Client: The site has a tryptophan on a strand, alongside a helical stretch and a loop bearing a phenylalanine. It belongs to the enamine deaminase RidA from Winogradskyella sediminis.

The target sequence is: MRPEVEKAYGYSHAVKIGNSIKISGAVSMDDKGNPTAIGDIEQQIKNCYDDLEKILNHYGCTFDDVIKEDIFTTDMAQMLEKSAYRAEIYKNGFPTGSWLEVKRLALPEFLVEIELEAHKVE

My starting minibinder, 83 residues long, is: GGDSMTYEELKKKLSSEEMQRVIKKADELIKELNLPEEFVDEQVTRQYQEGKAAGYSEETTYKYAMVMLLELLVNIKKERENQ

Here is the predicted structure of the unmutated complex.
């Protein structure tokens, strides 16, 4: 049995397994695969969440259904400095997860990448 | 032990407008939740030690502790609303 692989939104991929939706690779990228908001981590953060919202909504979920979030960044100080936007995303509580500083992401223009796991209660 | 930090000390290390907005929100939640100063200082110390253990610079460690404190406060509020 092949797992259901859902539509990629830019770089992001989603897999639904039972009641769990696993989303990887949200980065600031246009529909053609070109990096966007170059040098602007705040806008890259917003672009990541815009893409993640579309994927969540496709599965009938919202950010309230997210149980785990992992953040990968090339500049932890800037990520933390510009992270206040996440309170608007998780206004009803923050998921568990990790923050990791890495030497580079897939392309040098990417300053942040966000993975989510959501749980759909039925 | 040796690497404790109070919330008042943490706030003095953070000067940017973005961190001041985080501090303002945290202050509002601490008041709303009626949290004891000693509890908040303990949480700040834990997050500060966590950031140091991660190998962050001092500046990044202060930001880490502040952001993690805000997230904890938001989650405490949510937990009380679910009671």
């Amino acid at each position: 049995m092949r797992p259901e692989v859902e539509k990629a939104y830019g770089y992001s991929h989603a897999v639904k397994i039972g009641n769990s939706i696993k989303i990887s690779g949200a980065v600031s990228m246009d529909d053609k695969g070109n990096p966007t908001a170059i040098g602007d981590i705040e806008q890259q953060i917003k672009n990541c969440y815009d893409d993640l919202e579309k994927i969540l909504n496709h599965y009938g979920c919202t950010f309230d259904d997210v149980i785990k979030e992992d953040i990968f960044t090339t500049d932890m100080a800037q990520m933390l400095e510009k992270s206040a936007y996440r309170a608007e995303i998780y206004k009803n509580g923050f998921p568990t997860g990790s923050w990791l500083e890495v030497k580079r992401l897939a392309l040098p223009e990417f300053l942040v990448e966000i993975e989510l796991e959501a749980h759909k209660v039925e | 032990g040796g690497d404790s930090m109070t919330y008042e000390e943490l706030k003095k290390k953070l000067s940017s407008e973005e961190m001041q907005r985080v501090i303002k929100k945290a202050d509002e939640l601490i008041k709303e939740l009626n949290l004891p100063e000693e509890f908040v200082d303990e949480q700040v110390t834990r997050q500060y030690q966590e950031g140091k253990a991660a190998g962050y610079s001092e500046e990044t460690t202060y930001k880490y502790a502040m952001v993690m404190l805000l997230e904890l406060l938001v989650n405490i509020k949510k937990e009380r609303e679910n009671q």

Consultant: Every structure and outcome here comes from computational prediction, with nothing measured in a lab. Each trial mutates the binder and is compared with the parent sequence, the best design up to that point.

Client: What's the verdict on K63->A with E71->Q?

Consultant: Unfavourable, with much weaker predicted binding. In the parent's fourth helix, K63 forms a salt bridge with target E81, and E71 with target R86. Both mutations remove a charge, which may explain why no reliable binding pose emerges.

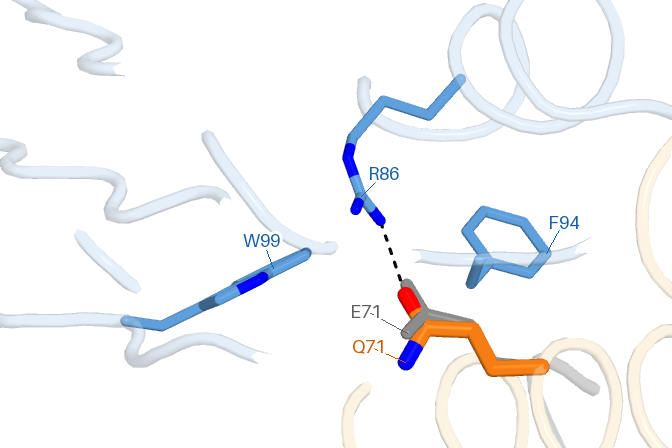
E71->Q near target R86, F94 and W99, with the old side chain gray, the new one orange and target residues blue. Here and below, any dashes link polar atoms that lie close in one sampled model; a bond that most other predictions lack is treated as absent in the text.

Client: Would M19->L, Y56->M and K78->A be worth keeping?

Consultant: Not especially; predicted binding barely changes. The original residues rest against target E81, M76 and N92 respectively, while their replacements only graze the target. Those contacts seem to contribute little.

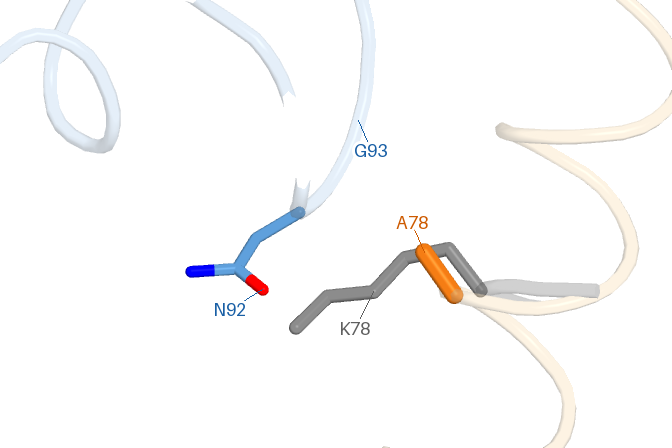
K78->A beside target N92 and G93.

Client: What verdict would you give K63->Y, V67->M and V74->Y?

Consultant: Unfavourable; predicted binding drops sharply, with no dependable pose. The parent's V67 touches target L80 and W99, and V74 touches target F94. A tyrosine may crowd that loop, but the three effects can't be separated.

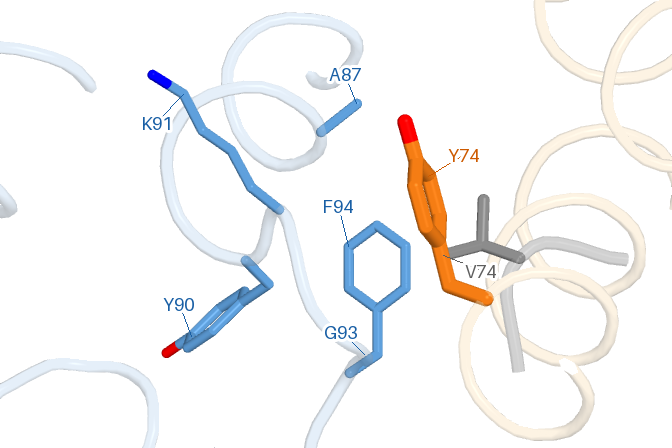
V74->Y near target A87, G93 and F94.

Client: Should I expect E18->D, K63->M and V67->W to leave binding intact, or change it?

Consultant: Change it for the better, by prediction, so this becomes the parent sequence. W67 spreads its large ring across target L80, S83, A84 and F94, and hydrogen-bonds to the L80 backbone. M63 gives up the salt bridge but lies along target A77, L80 and E81. In the second helix, D18 gains a salt bridge to target K82, though it sits near acidic E42 and E81. Broader packing plausibly helps, but no single mutation can take the credit.

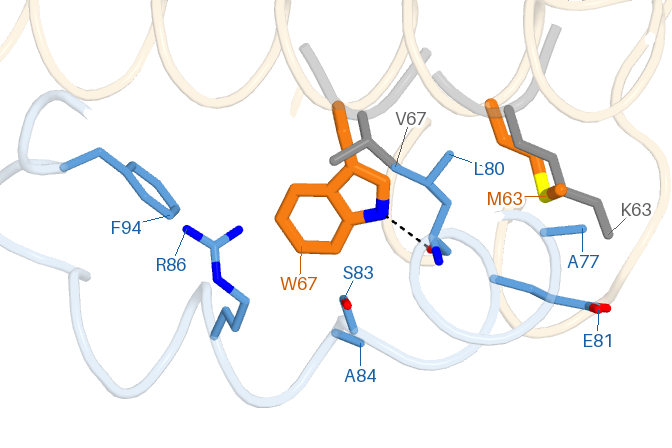
V67->W and K63->M against target A77, L80, E81, S83, A84 and F94.

Client: Does the M68->V, V74->S variant bind more tightly than that parent?

Consultant: Yes, it is predicted to, and both mutations carry forward. The smaller side chains keep their partners, target W99 and F94 respectively. Meanwhile, binder R21 and V22 reach target A84, and binder Y64 reaches W99, suggesting that less bulk lets the helices settle closer.

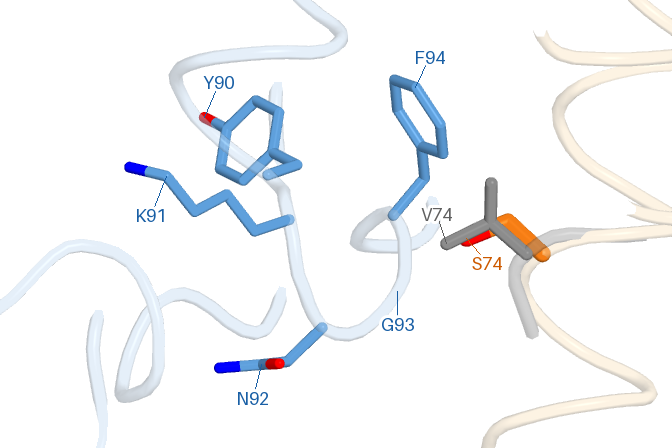
V74->S beside target N92, G93 and F94.

Client: What's the verdict on Y56->F with W67->Y?

Consultant: Unfavourable: computed binding is far weaker, and no convincing pose remains. Phenylalanine drops the hydroxyl from a loop residue touching target M76. Tyrosine probably cannot match the way W67 spans target L80 to W99 while bonding to the backbone.

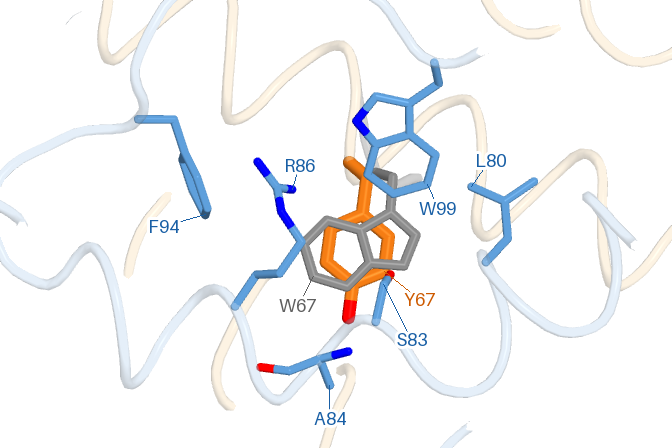
W67->Y among target L80, S83, F94 and W99.

Client: If I adopt D18->S and K78->F, are they worth keeping?

Consultant: No, predicted binding declines steeply and the pose is uncertain. Serine cannot make D18's salt bridge to target K82, a possible cause. K78 only skims target N92 and G93, so phenylalanine has little existing contact to build on.

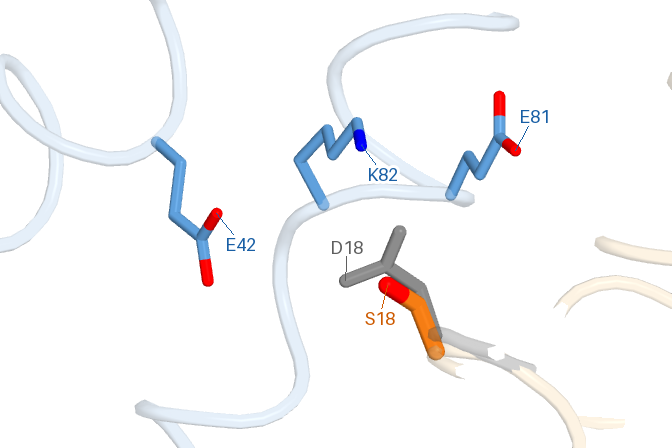
D18->S near target E42, E81 and K82, with the variant overlaid on the parent's pose.

Client: How would you judge D18->W with K78->R?

Consultant: Unfavourable; modelled binding falls a long way, without a trustworthy pose. Arginine preserves the charge at 78, so suspicion falls on putting a bulky, neutral ring where aspartate pairs with target K82.

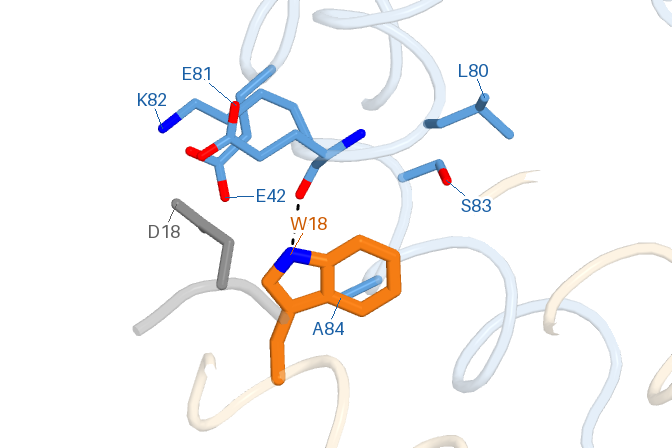
D18->W near target E42, E81 and K82.

Client: Would K25->A and N75->Y leave binding intact?

Consultant: They change it much for the worse, by prediction. K25 touches target A87 and N75 hydrogen-bonds to the target F94 backbone, whereas neither replacement holds a steady contact. Binder S74 picks up a bond to that backbone, but D18 loses its packing against target E81 and K82.

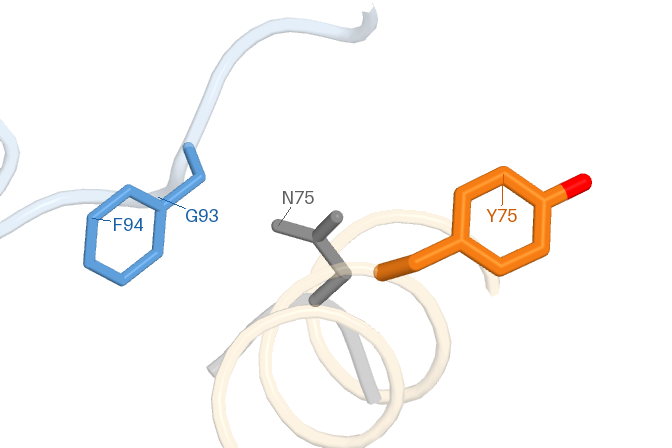
N75->Y beside target G93 and F94.

Client: Does the R21->W, S74->L variant bind more tightly?

Consultant: No; predicted binding is far weaker, with no clear pose. Tryptophan forfeits R21's salt bridge to target E42, and leucine adds bulk beside target F94. Either could be responsible.

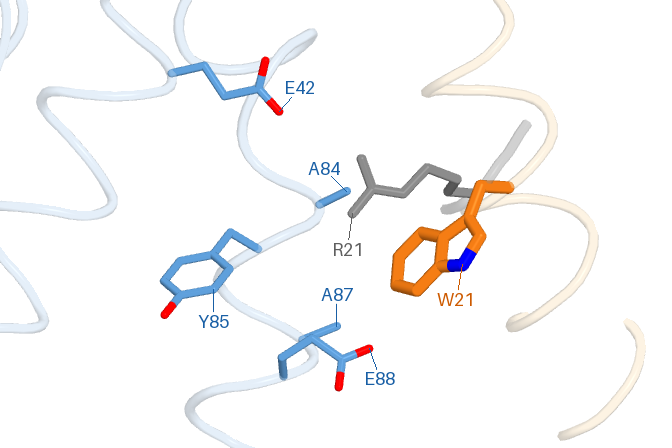
R21->W near target E42, A84 and E88.

Client: What's the verdict on D18->Y with M63->W?

Consultant: Strongly unfavourable in the prediction, which cannot place the binder reliably. Tyrosine removes the charge facing target K82, and a rigid tryptophan may fit poorly where flexible methionine follows target A77, L80 and E81.

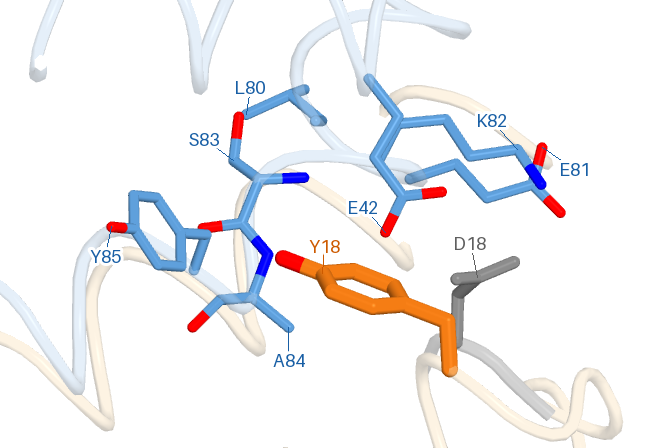
D18->Y near target E42, E81 and K82, with the variant overlaid on the parent's pose.

Client: Would T6->S and A54->K be worth adopting?

Consultant: Yes, predicted binding improves, and both join the parent sequence. Position 6 is in a loop and 54 in the third helix. Neither steadily touches the target before or after, so the contacts don't explain the gain.

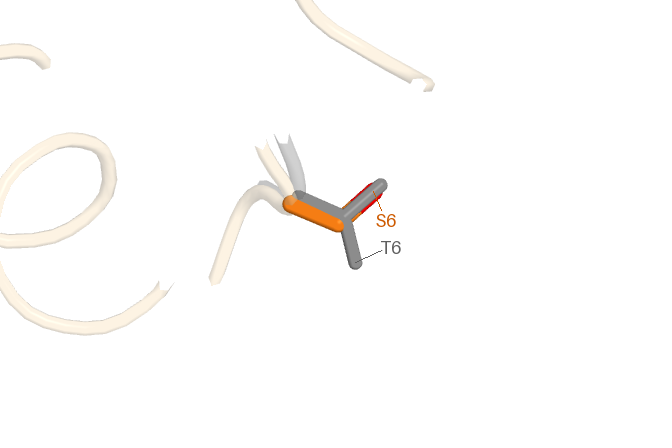
T6->S, with no target residue close enough to be drawn.

Client: What verdict would you give M19->L, M63->A and S74->A?

Consultant: Unfavourable; computed binding goes down heavily. L19 and A74 keep their partners, but A63 retains only target L80, losing A77 and E81. Binder S16's hydrogen bond to target E81 and D18's salt bridge to target K82 also disappear. Shortening 63 may loosen this whole region.

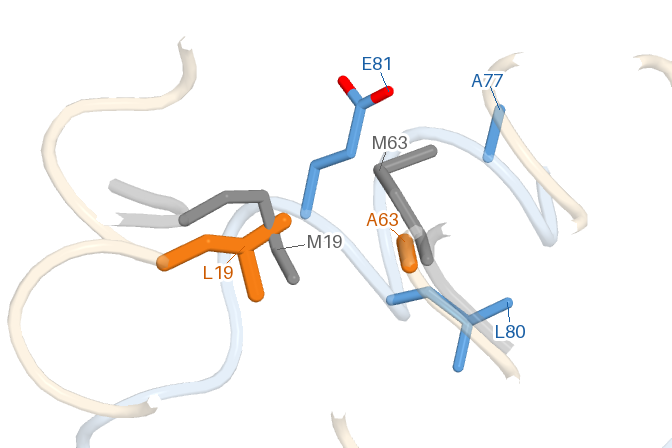
M63->A and M19->L near target A77, L80 and E81.

Client: Should I expect D18->E with E71->A to change binding?

Consultant: Yes, a large loss is predicted. E18 keeps the charge yet misses target K82, so length appears to matter. A71 still touches target F94 but loses W99 and the salt bridge to R86. Binder R21's bridge to target E42 goes too.

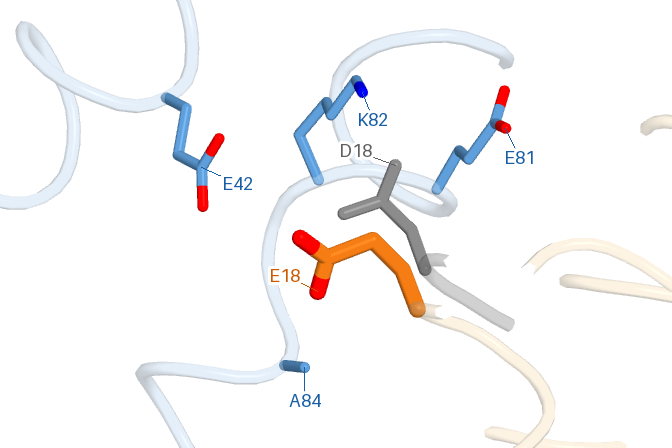
D18->E near target E42, E81, K82 and A84.

Client: Does the E71->N, S74->E variant bind more tightly than the parent?

Consultant: No; modelled binding is much weaker. Both new residues touch target F94, but N71 loses target R86 and W99. E74 makes no replacement salt bridge, suggesting the acid cannot simply move one turn along the helix.

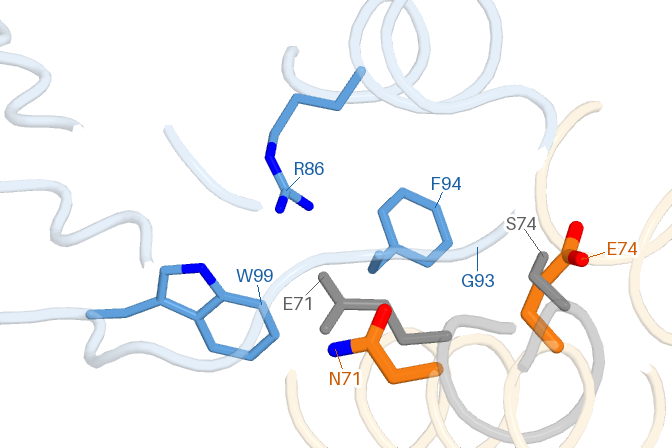
E71->N and S74->E near target R86, F94 and W99.

Client: What's the verdict on M19->L with E71->L?

Consultant: Unfavourable, with far weaker predicted binding. L19 still meets target E81, and L71 still meets target F94 and W99, but cannot pair with R86. Binder N75 loses its backbone bond, and R21 switches from target E42 to E88. Since M19->L appeared in a neutral trial, the missing charge at 71 is the likelier cause.

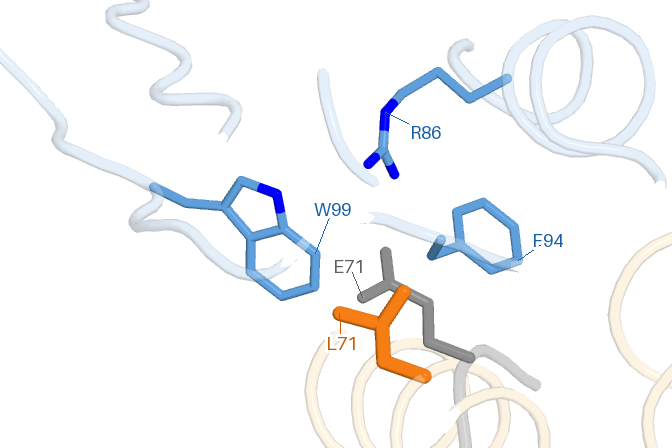
E71->L among target R86, F94 and W99.

Client: Would W67->F, E71->Y and N75->I be worth keeping?

Consultant: No, predicted binding declines sharply and no credible pose is found. The new side chains cannot reproduce the parent's polar links: W67 to the target L80 backbone, E71 to target R86, and N75 to the target F94 backbone. Hydrophobic surface alone seems a poor substitute.

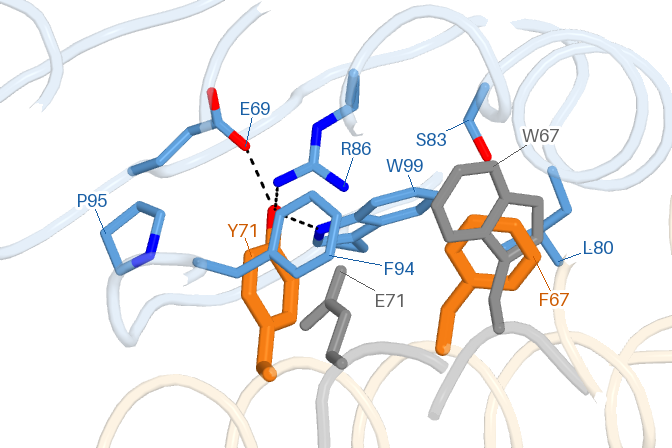
W67->F and E71->Y near target L80, R86, F94 and W99.

Client: How would you judge M63->A with W67->S?

Consultant: Unfavourable; predicted binding goes far down. S67 hydrogen-bonds to target S83 and the L80 backbone and touches W99, but no longer packs against L80, A84 or F94. A63 keeps only target L80. Hydrogen bonds apparently don't make up for so much lost packing.

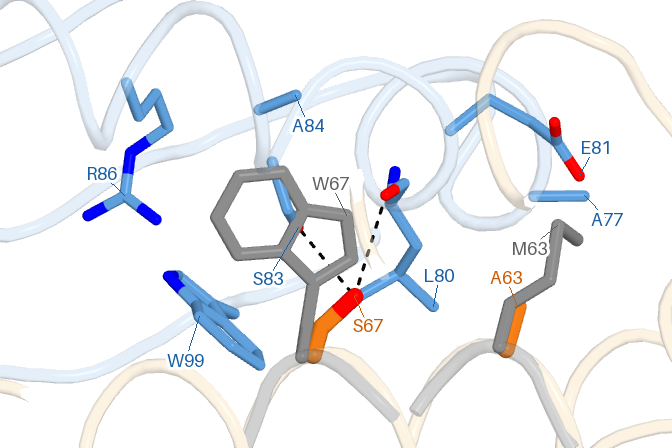
W67->S and M63->A near target A77, L80, S83 and W99.

Client: Which design comes out best overall?

Consultant: The one carrying T6->S, E18->D, A54->K, K63->M, V67->W, M68->V and V74->S. It is predicted to bind far better than the start, with a confidently modelled interface.

Its sequence is: GGDSMSYEELKKKLSSEDMQRVIKKADELIKELNLPEEFVDEQVTRQYQEGKAKGYSEETTYMYAMWVLLELLSNIKKERENQ

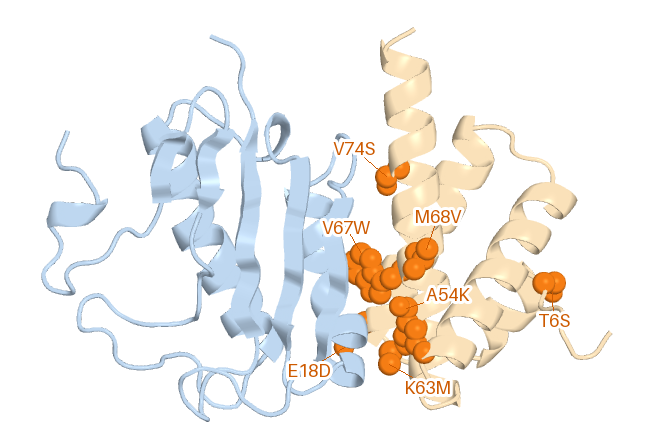
The final complex, with the target pale blue, the binder pale orange and side chains that differ from the start as orange spheres.

Client: So what does this target want from a binder?

Consultant: The predictions favor a helix laid across target L80, F94 and W99, with tryptophan at binder position 67 supplying both broad packing and a backbone hydrogen bond. Around it, they favor flexible methionine at 63, compact valine at 68 and small serine at 74.

They also favor well-placed polar partners: binder E71 for target R86, D18 for target K82, R21 for target E42, and N75 for the target F94 backbone. Binder positions 19, 56 and 78 look more tolerant.

They argue against removing the acid at 71, shrinking 67, using alanine or aromatics at 63, and putting bulk at 18 or 74. Because the mutations come in groups, each of these preferences remains an inference.